Student: The surface this binder covers is a stretch of beta sheet bordered by loops and helices, mixing hydrophobic and charged side chains. It belongs to a bacterial Phage ABA sandwich domain-containing protein.

The target sequence is: MTNTPYSVWIEAEQWEQLWNEDDDNTGVVVRFEGGSEWMATFFTYQNIFSMAKKNEETGECLRGSYFWASEMILVRKVTRIDIEVVIKNLLADGTFESVFKLCED

The starting design, a helical minibinder of 67 residues, is: DFEELFERFEREMKENGLAGDAELQDFVKRLKWRAGFLTRSPADYEKYKERYEAAFQRLLEEVKAAQ

This is the structural model for those sequences.
Amino acid sequence: MTNTPYSVWIEAEQWEQLWNEDDDNTGVVVRFEGGSEWMATFFTYQNIFSMAKKNEETGECLRGSYFWASEMILVRKVTRIDIEVVIKNLLADGTFESVFKLCED
Amino acid sequence: DFEELFERFEREMKENGLAGDAELQDFVKRLKWRAGFLTRSPADYEKYKERYEAAFQRLLEEVKAAQ
Repeated sequence: MTNTPYSVWIEAEQWEQLWNEDDDNTGVVVRFEGGSEWMATFFTYQNIFSMAKKNEETGECLRGSYFWASEMILVRKVTRIDIEVVIKNLLADGTFESVFKLCED
Repeated sequence: DFEELFERFEREMKENGLAGDAELQDFVKRLKWRAGFLTRSPADYEKYKERYEAAFQRLLEEVKAAQ
């Protein structure tokens, strides 16, 4: 198991207003010592349904018949603690690089 | 659109002599990555545009204050 130091940047923490940690989505960037950055988008399970309901009203995505996003991780809540626990688990079980996308400059 | 938004952010950085500031550069770069993953929904764009504008202005003021 590699204990490479890393930092976690959470887009939602940059917003001025509080987000609904039960019903929102956010970008997450993991930066490792050495400079590589990896990104995924975290969605709450509830947010998937909220977005589908909104799409039904707007007509988007065949009026909510489907939903997709690249590098999507579904969680119960979008909090720093919950996100960091997921990252730690994915690193520990060796699936992190299959889930997060390496960001090229 | 998001491209115009980010061009405006970069212009504001330049106008304030902060085009090379690493924190602002990282912030804009990461939002560009996120915008590339957002749905192509007009309603989602307007929500995130508002969030990004507010967040950028706050960070810009914080960086200016640290000069």

Tutor: The structures and binding outcomes alike are computational estimates, and none has been measured. Each round makes replacements in the baseline, meaning the best binder so far.

Student: Binder Arg34 forms a salt bridge with target Glu11, hydrogen-bonds to Asn25 and lies against Thr26 and Gly27. Is Arg34→Lys beneficial, detrimental or neutral?

Tutor: Neutral, by prediction, so the baseline stays. Lysine keeps the salt bridge and trades the other contacts for target Met39 and Thr41. The positive charge may matter more than the exact hydrogen bonds.

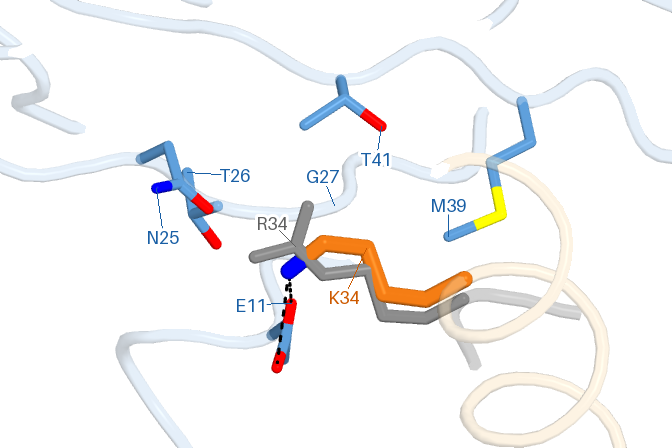
Arg34→Lys near target Glu11 and Asn25, with the old side chain gray, the new one orange and target residues blue. The close-ups each come from a single predicted structure, whose polar contacts are dashed; a bond that most other predictions lack is treated as absent in the text.

Student: Binder Arg30 rests against target Trp9 and Val29 and pairs with Glu37, close to the like-charged Arg31. Should I prioritize Arg30→Val?

Tutor: No, predicted binding falls. Valine keeps the hydrophobic contacts but loses the salt bridge. The binder also shifts, breaking its bridges to target Arg31 and Asp24, so arginine's long polar reach may help position it.

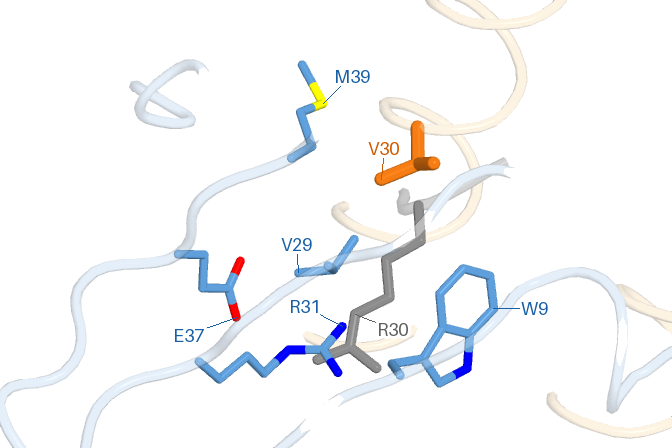
Arg30→Val beside target Trp9, Val29 and Glu37.

Student: Binder Trp33 covers target Glu37, Met39 and Cys103. Would Trp33→Arg bind any differently?

Tutor: Essentially no differently, as modelled. Arginine still meets target Met39 and Cys103 and hydrogen-bonds to the Glu104 backbone, while binder Lys29 loses its bridge to target Asp105. The gains and losses may cancel.

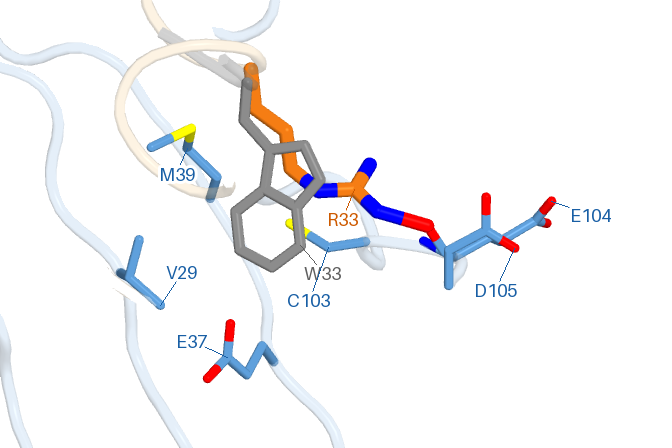
Trp33→Arg with target Met39, Cys103 and Glu104.

Student: Trp33→Leu/Asp44→Glu changes that same tryptophan, plus the third-helix aspartate that pairs with target Lys54. Does it weaken or strengthen binding?

Tutor: Neither; predicted binding is steady. Leucine touches target Met39 and Cys103, and glutamate preserves the salt bridge. This suggests that position 33 can manage without a large ring.

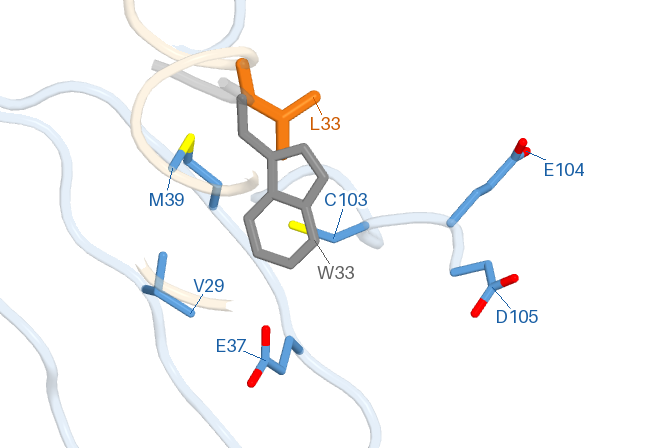
Trp33→Leu near target Glu37, Met39 and Cys103.

Student: Arg34→Lys/Ala54→Glu alters the partner of target Glu11 and an alanine touching target Glu16. Is it an improvement over the baseline?

Tutor: No, it is predicted to be on par. Lysine again holds target Glu11, and the new glutamate still touches Glu16. Binder Phe37 gains a backbone hydrogen bond with target Ser70, without any net benefit.

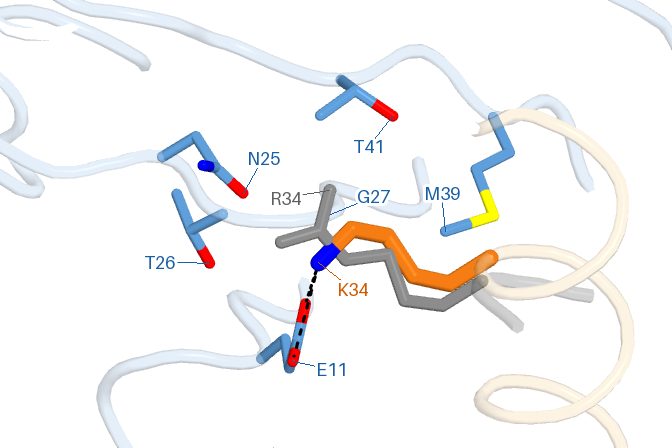
Arg34→Lys among target Glu11, Gly27, Met39 and Thr41.

Student: Back to the arginine spanning target Trp9, Val29 and Glu37. How does Arg30→Tyr affect the thermodynamic favourability of binding?

Tutor: It is computed to be about unaffected. Tyrosine touches the same residues and hydrogen-bonds to target Arg31 and Glu37. Those polar contacts, which valine cannot make, may offset the lost salt bridge here.

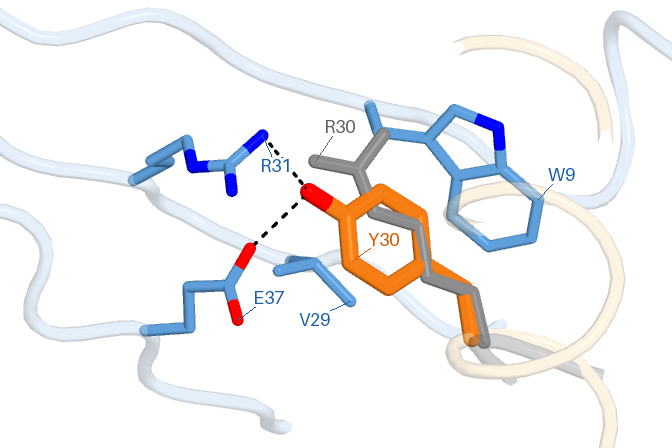
Arg30→Tyr with target Trp9, Val29, Arg31 and Glu37.

Student: Asp44→Met replaces the acidic partner of target Lys54. Which label fits: beneficial, detrimental or neutral?

Tutor: Neutral, in the prediction. Methionine lies along target Met51 and Lys54, and binder Phe37 picks up target Phe43 and Ala69. Either the salt bridge contributes little or nonpolar contact makes up for it.

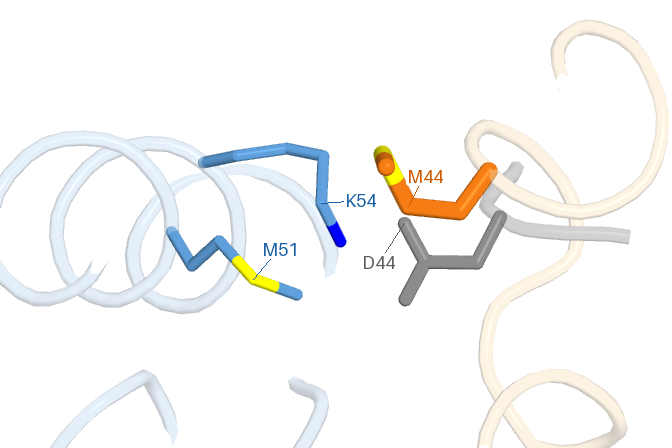
Asp44→Met beside target Met51 and Lys54.

Student: Binder Arg58 hydrogen-bonds to the backbone of target Gln14. Does Arg58→Asn deserve priority when I choose binders to make?

Tutor: Not particularly; expected binding is unchanged. Asparagine bonds to target Glu16 instead, apparently an even exchange.

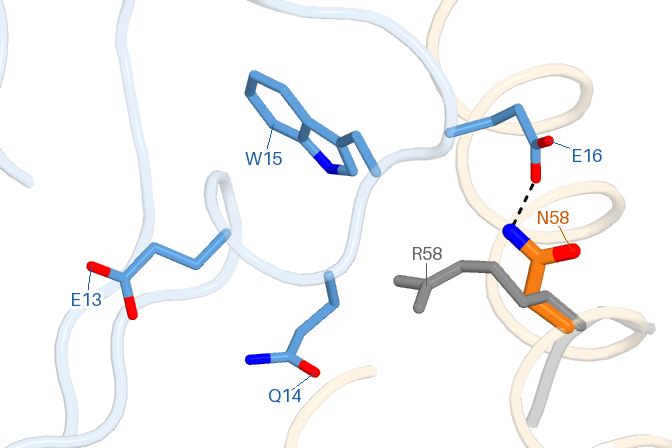
Arg58→Asn near target Gln14 and Glu16.

Student: Binder Ser41, in a loop, only grazes target Lys54 and Glu60, while binder Arg51 leans on target Trp15 and pairs with Asp24. Would Ser41→Glu/Arg51→Ser bind differently?

Tutor: Yes, more weakly, by prediction. Ser51 still touches target Trp15 but loses the salt bridge, and Glu41 puts a negative charge beside target Glu60. Either could hurt, and this round cannot separate them.

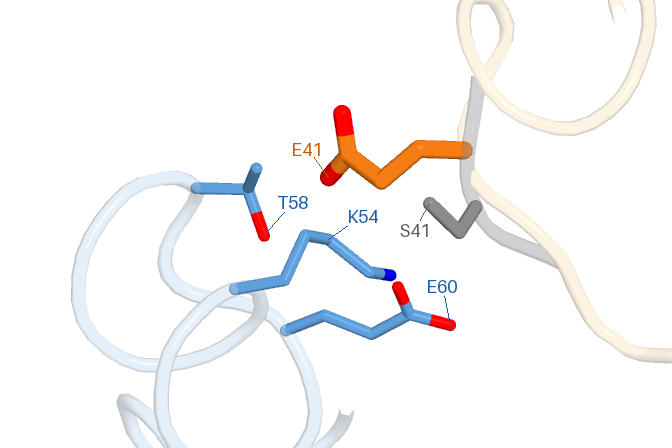
Ser41→Glu with target Lys54, Thr58 and Glu60.

Student: Arg30→Leu/Arg40→Gly replaces the partner of target Glu37 and an arginine that just brushes target Trp68. Does binding strengthen or weaken?

Tutor: It is predicted to weaken. Leucine meets target Trp9, Val29 and Met39 but cannot pair with Glu37, and glycine makes no lasting contact. That echoes valine at position 30, though glycine might also loosen the helix.

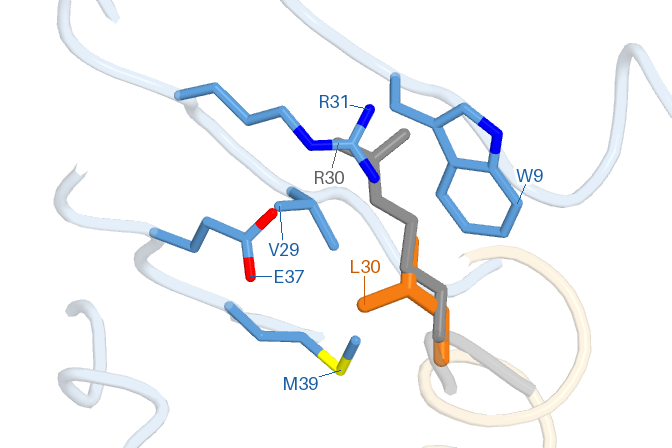
Arg30→Leu among target Trp9, Val29, Glu37 and Met39.

Student: Is Arg51→Ser alone, at the position facing target Trp15 and Asp24, an improvement?

Tutor: No, it is a predicted step backward. The contact with target Trp15 survives, so the missing bridge to Asp24 is the likely cost. This replacement could account for the earlier loss alongside Ser41→Glu.

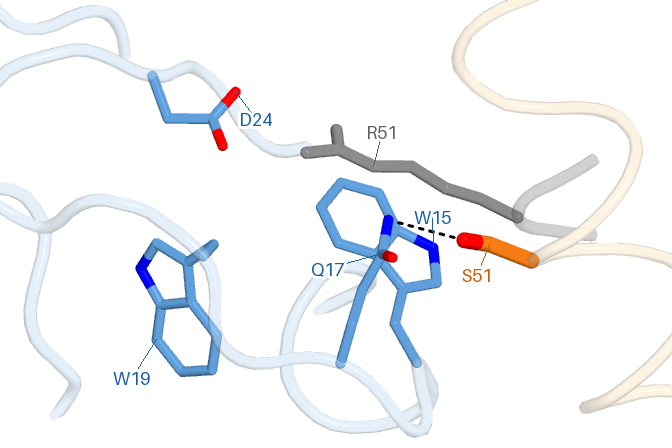
Arg51→Ser beside target Trp15 and Asp24.

Student: Binder Leu31 sits at the fringe of target Trp9 and Glu11, and binder Asp44 pairs with target Lys54. What does Leu31→Phe/Asp44→Asn do to the favourability of binding?

Tutor: Computed favourability goes down sharply. Phenylalanine finds no stable contact, and the binder moves, with Asn44 now bonding to target Glu11 and Asn25. Bridges to target Arg31 and Asp105 disappear. Since position 44 tolerates methionine, the bulkier residue at 31 is a plausible cause, but neither replacement is tested alone.

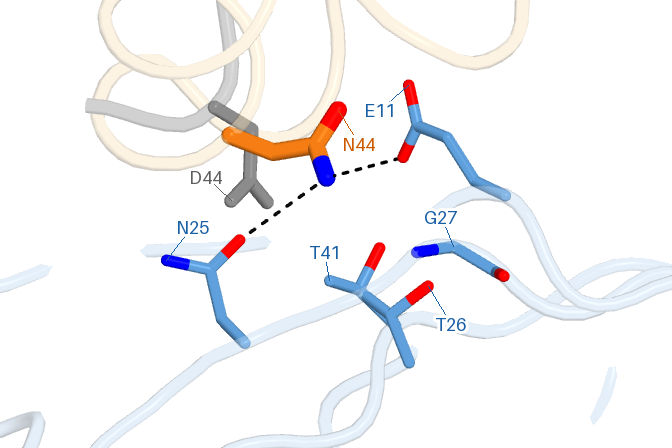
Asp44→Asn near target Glu11 and Asn25, with the old binder laid onto the new pose.

Student: So the baseline is still the starting design, where Lys29 pairs with target Asp105. Would you call Lys29→Arg beneficial, detrimental or neutral?

Tutor: Beneficial, as predicted, and it becomes the baseline. Arginine bridges to target Glu37 as well as Asp105. Its broad charged group probably suits these acids well enough to outweigh the nearby target Arg31.

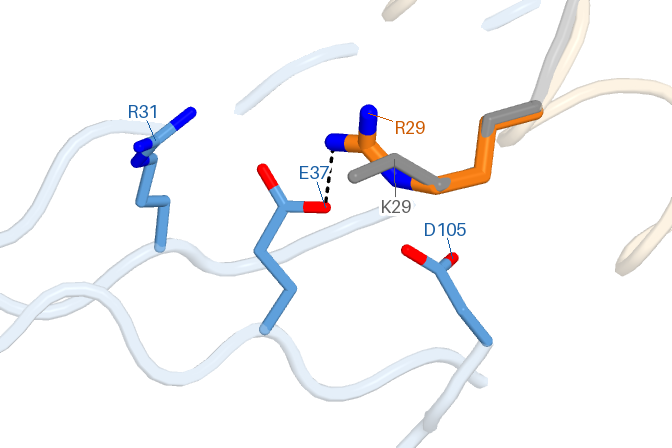
Lys29→Arg with target Arg31, Glu37 and Asp105.

Student: Binder Asp44 still pairs with target Lys54, and binder Tyr52 touches and hydrogen-bonds to target Glu11. Should I prioritize Asp44→Glu/Tyr52→Trp?

Tutor: Yes, predicted binding rises, and both replacements carry forward. Glutamate keeps the bridge while lying against target Met51 and Lys54, and tryptophan retains a hydrogen bond to Glu11. A closer fit may help, but the credit is unclear: Asp44→Glu brings no gain when combined with Trp33→Leu, and Tyr52→Trp is not isolated.

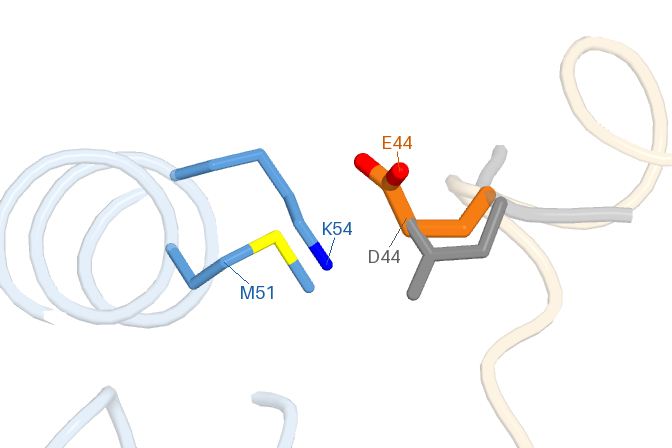
Asp44→Glu beside target Met51 and Lys54.

Student: In this baseline, binder Ser41 hydrogen-bonds to target Lys54 and Glu60. Would Ser41→Gln bind any differently?

Tutor: Yes, more strongly, as modelled, so it joins the baseline. Glutamine reaches target Met51 and Phe67 and hydrogen-bonds to Asn55. Its longer, uncharged side chain seems to suit a partly hydrophobic site with an acid nearby.

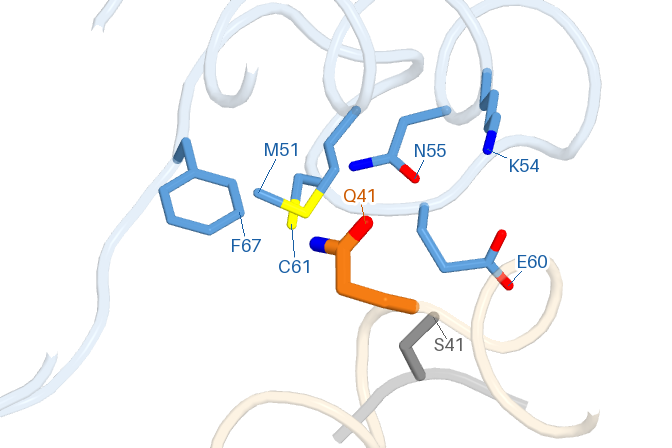
Ser41→Gln among target Met51, Asn55, Glu60 and Phe67.

Student: Binder Arg34 engages target Glu11 and Asn25 through Gly27, and binder Arg40 now touches target Trp68 and bonds to its backbone. Does Arg34→Val/Arg40→Gly weaken or strengthen binding?

Tutor: It weakens predicted binding. Valine touches only target Met39, and glycine scarcely reaches Cys61 and Trp68. Losing the salt bridge that lysine preserves is a reasonable explanation, though the glycine may share the blame.

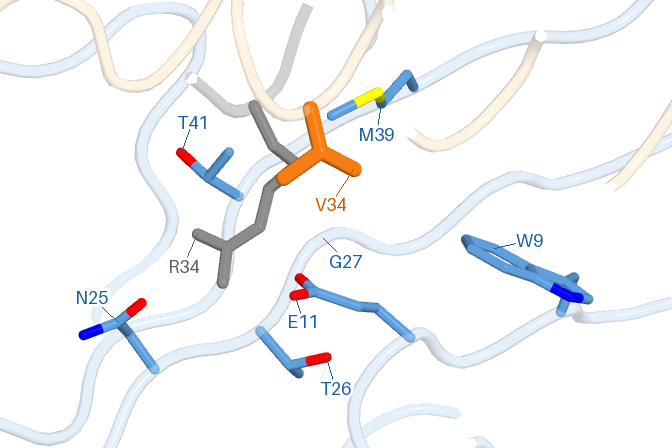
Arg34→Val near target Glu11, Asn25 and Met39.

Student: Binder Tyr48 rests against target Trp15 and hydrogen-bonds to Asp24 and Asn25. Does Tyr48→Lys improve on the baseline?

Tutor: No, the prediction is a step backward. Lysine keeps only the bond to target Asn25. The ring probably helps by covering Trp15 while holding its hydroxyl in place for bonding.

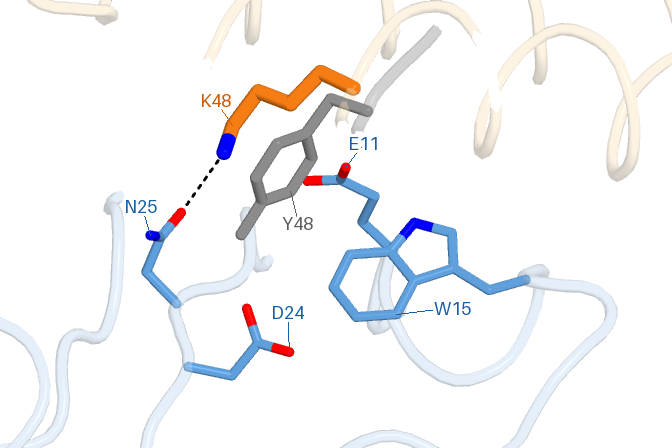
Tyr48→Lys with target Trp15, Asp24 and Asn25.

Student: Binder Arg30 still contacts target Trp9, Val29 and Glu37. How does Arg30→Tyr affect the favourability of binding on this baseline?

Tutor: Computed favourability goes down, so arginine stays. Tyrosine again bonds to target Arg31 and Glu37 and now touches Met39, while binder Gln41 loses target Met51. The contacts do not clearly explain the difference, but a replacement that is neutral on one baseline can cost on another.

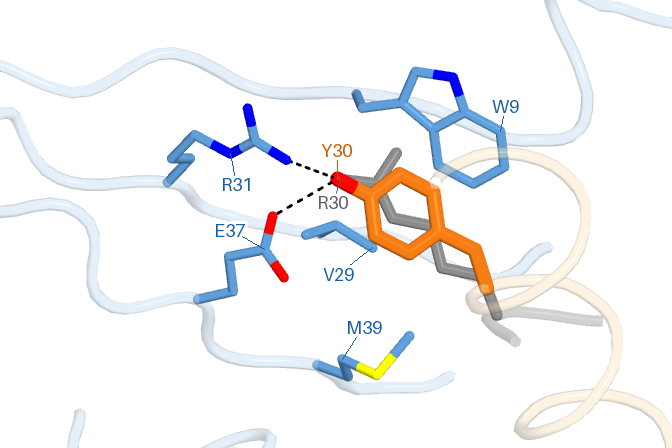
Arg30→Tyr beside target Arg31, Glu37 and Met39.

Student: Which design is best overall?

Tutor: The one carrying Lys29→Arg/Ser41→Gln/Asp44→Glu/Tyr52→Trp. It is predicted to bind far better than the start, with a confidently modelled interface.

Its sequence is: DFEELFERFEREMKENGLAGDAELQDFVRRLKWRAGFLTRQPAEYEKYKERWEAAFQRLLEEVKAAQ

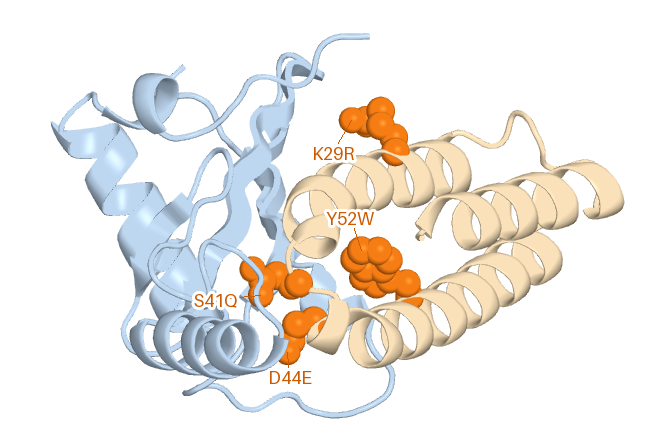
The whole final complex, with the target pale blue, the binder pale orange and side chains that differ from the start as orange spheres.

Student: What does this target want from a binder?

Tutor: The predictions favour long, positive side chains facing its acids: binder Arg29 and Arg30 at target Glu37, arginine or lysine at binder position 34 for target Glu11, and binder Arg51 at target Asp24. They also favour residues that combine nonpolar contact with polar bonding: binder Tyr48 by target Trp15 and Asn25, and binder Gln41 by target Met51, Phe67 and Asn55. Binder Glu44 and Trp52 are favoured as a pair, while positions 33, 54 and 58 appear tolerant of the replacements tried.

They disfavour valine at binder position 30, tyrosine there in the final design, serine at 51 and lysine at 48. Leucine at 30, phenylalanine at 31, valine at 34, glycine at 40, glutamate at 41 and asparagine at 44 also call for caution, though each is seen only alongside another replacement.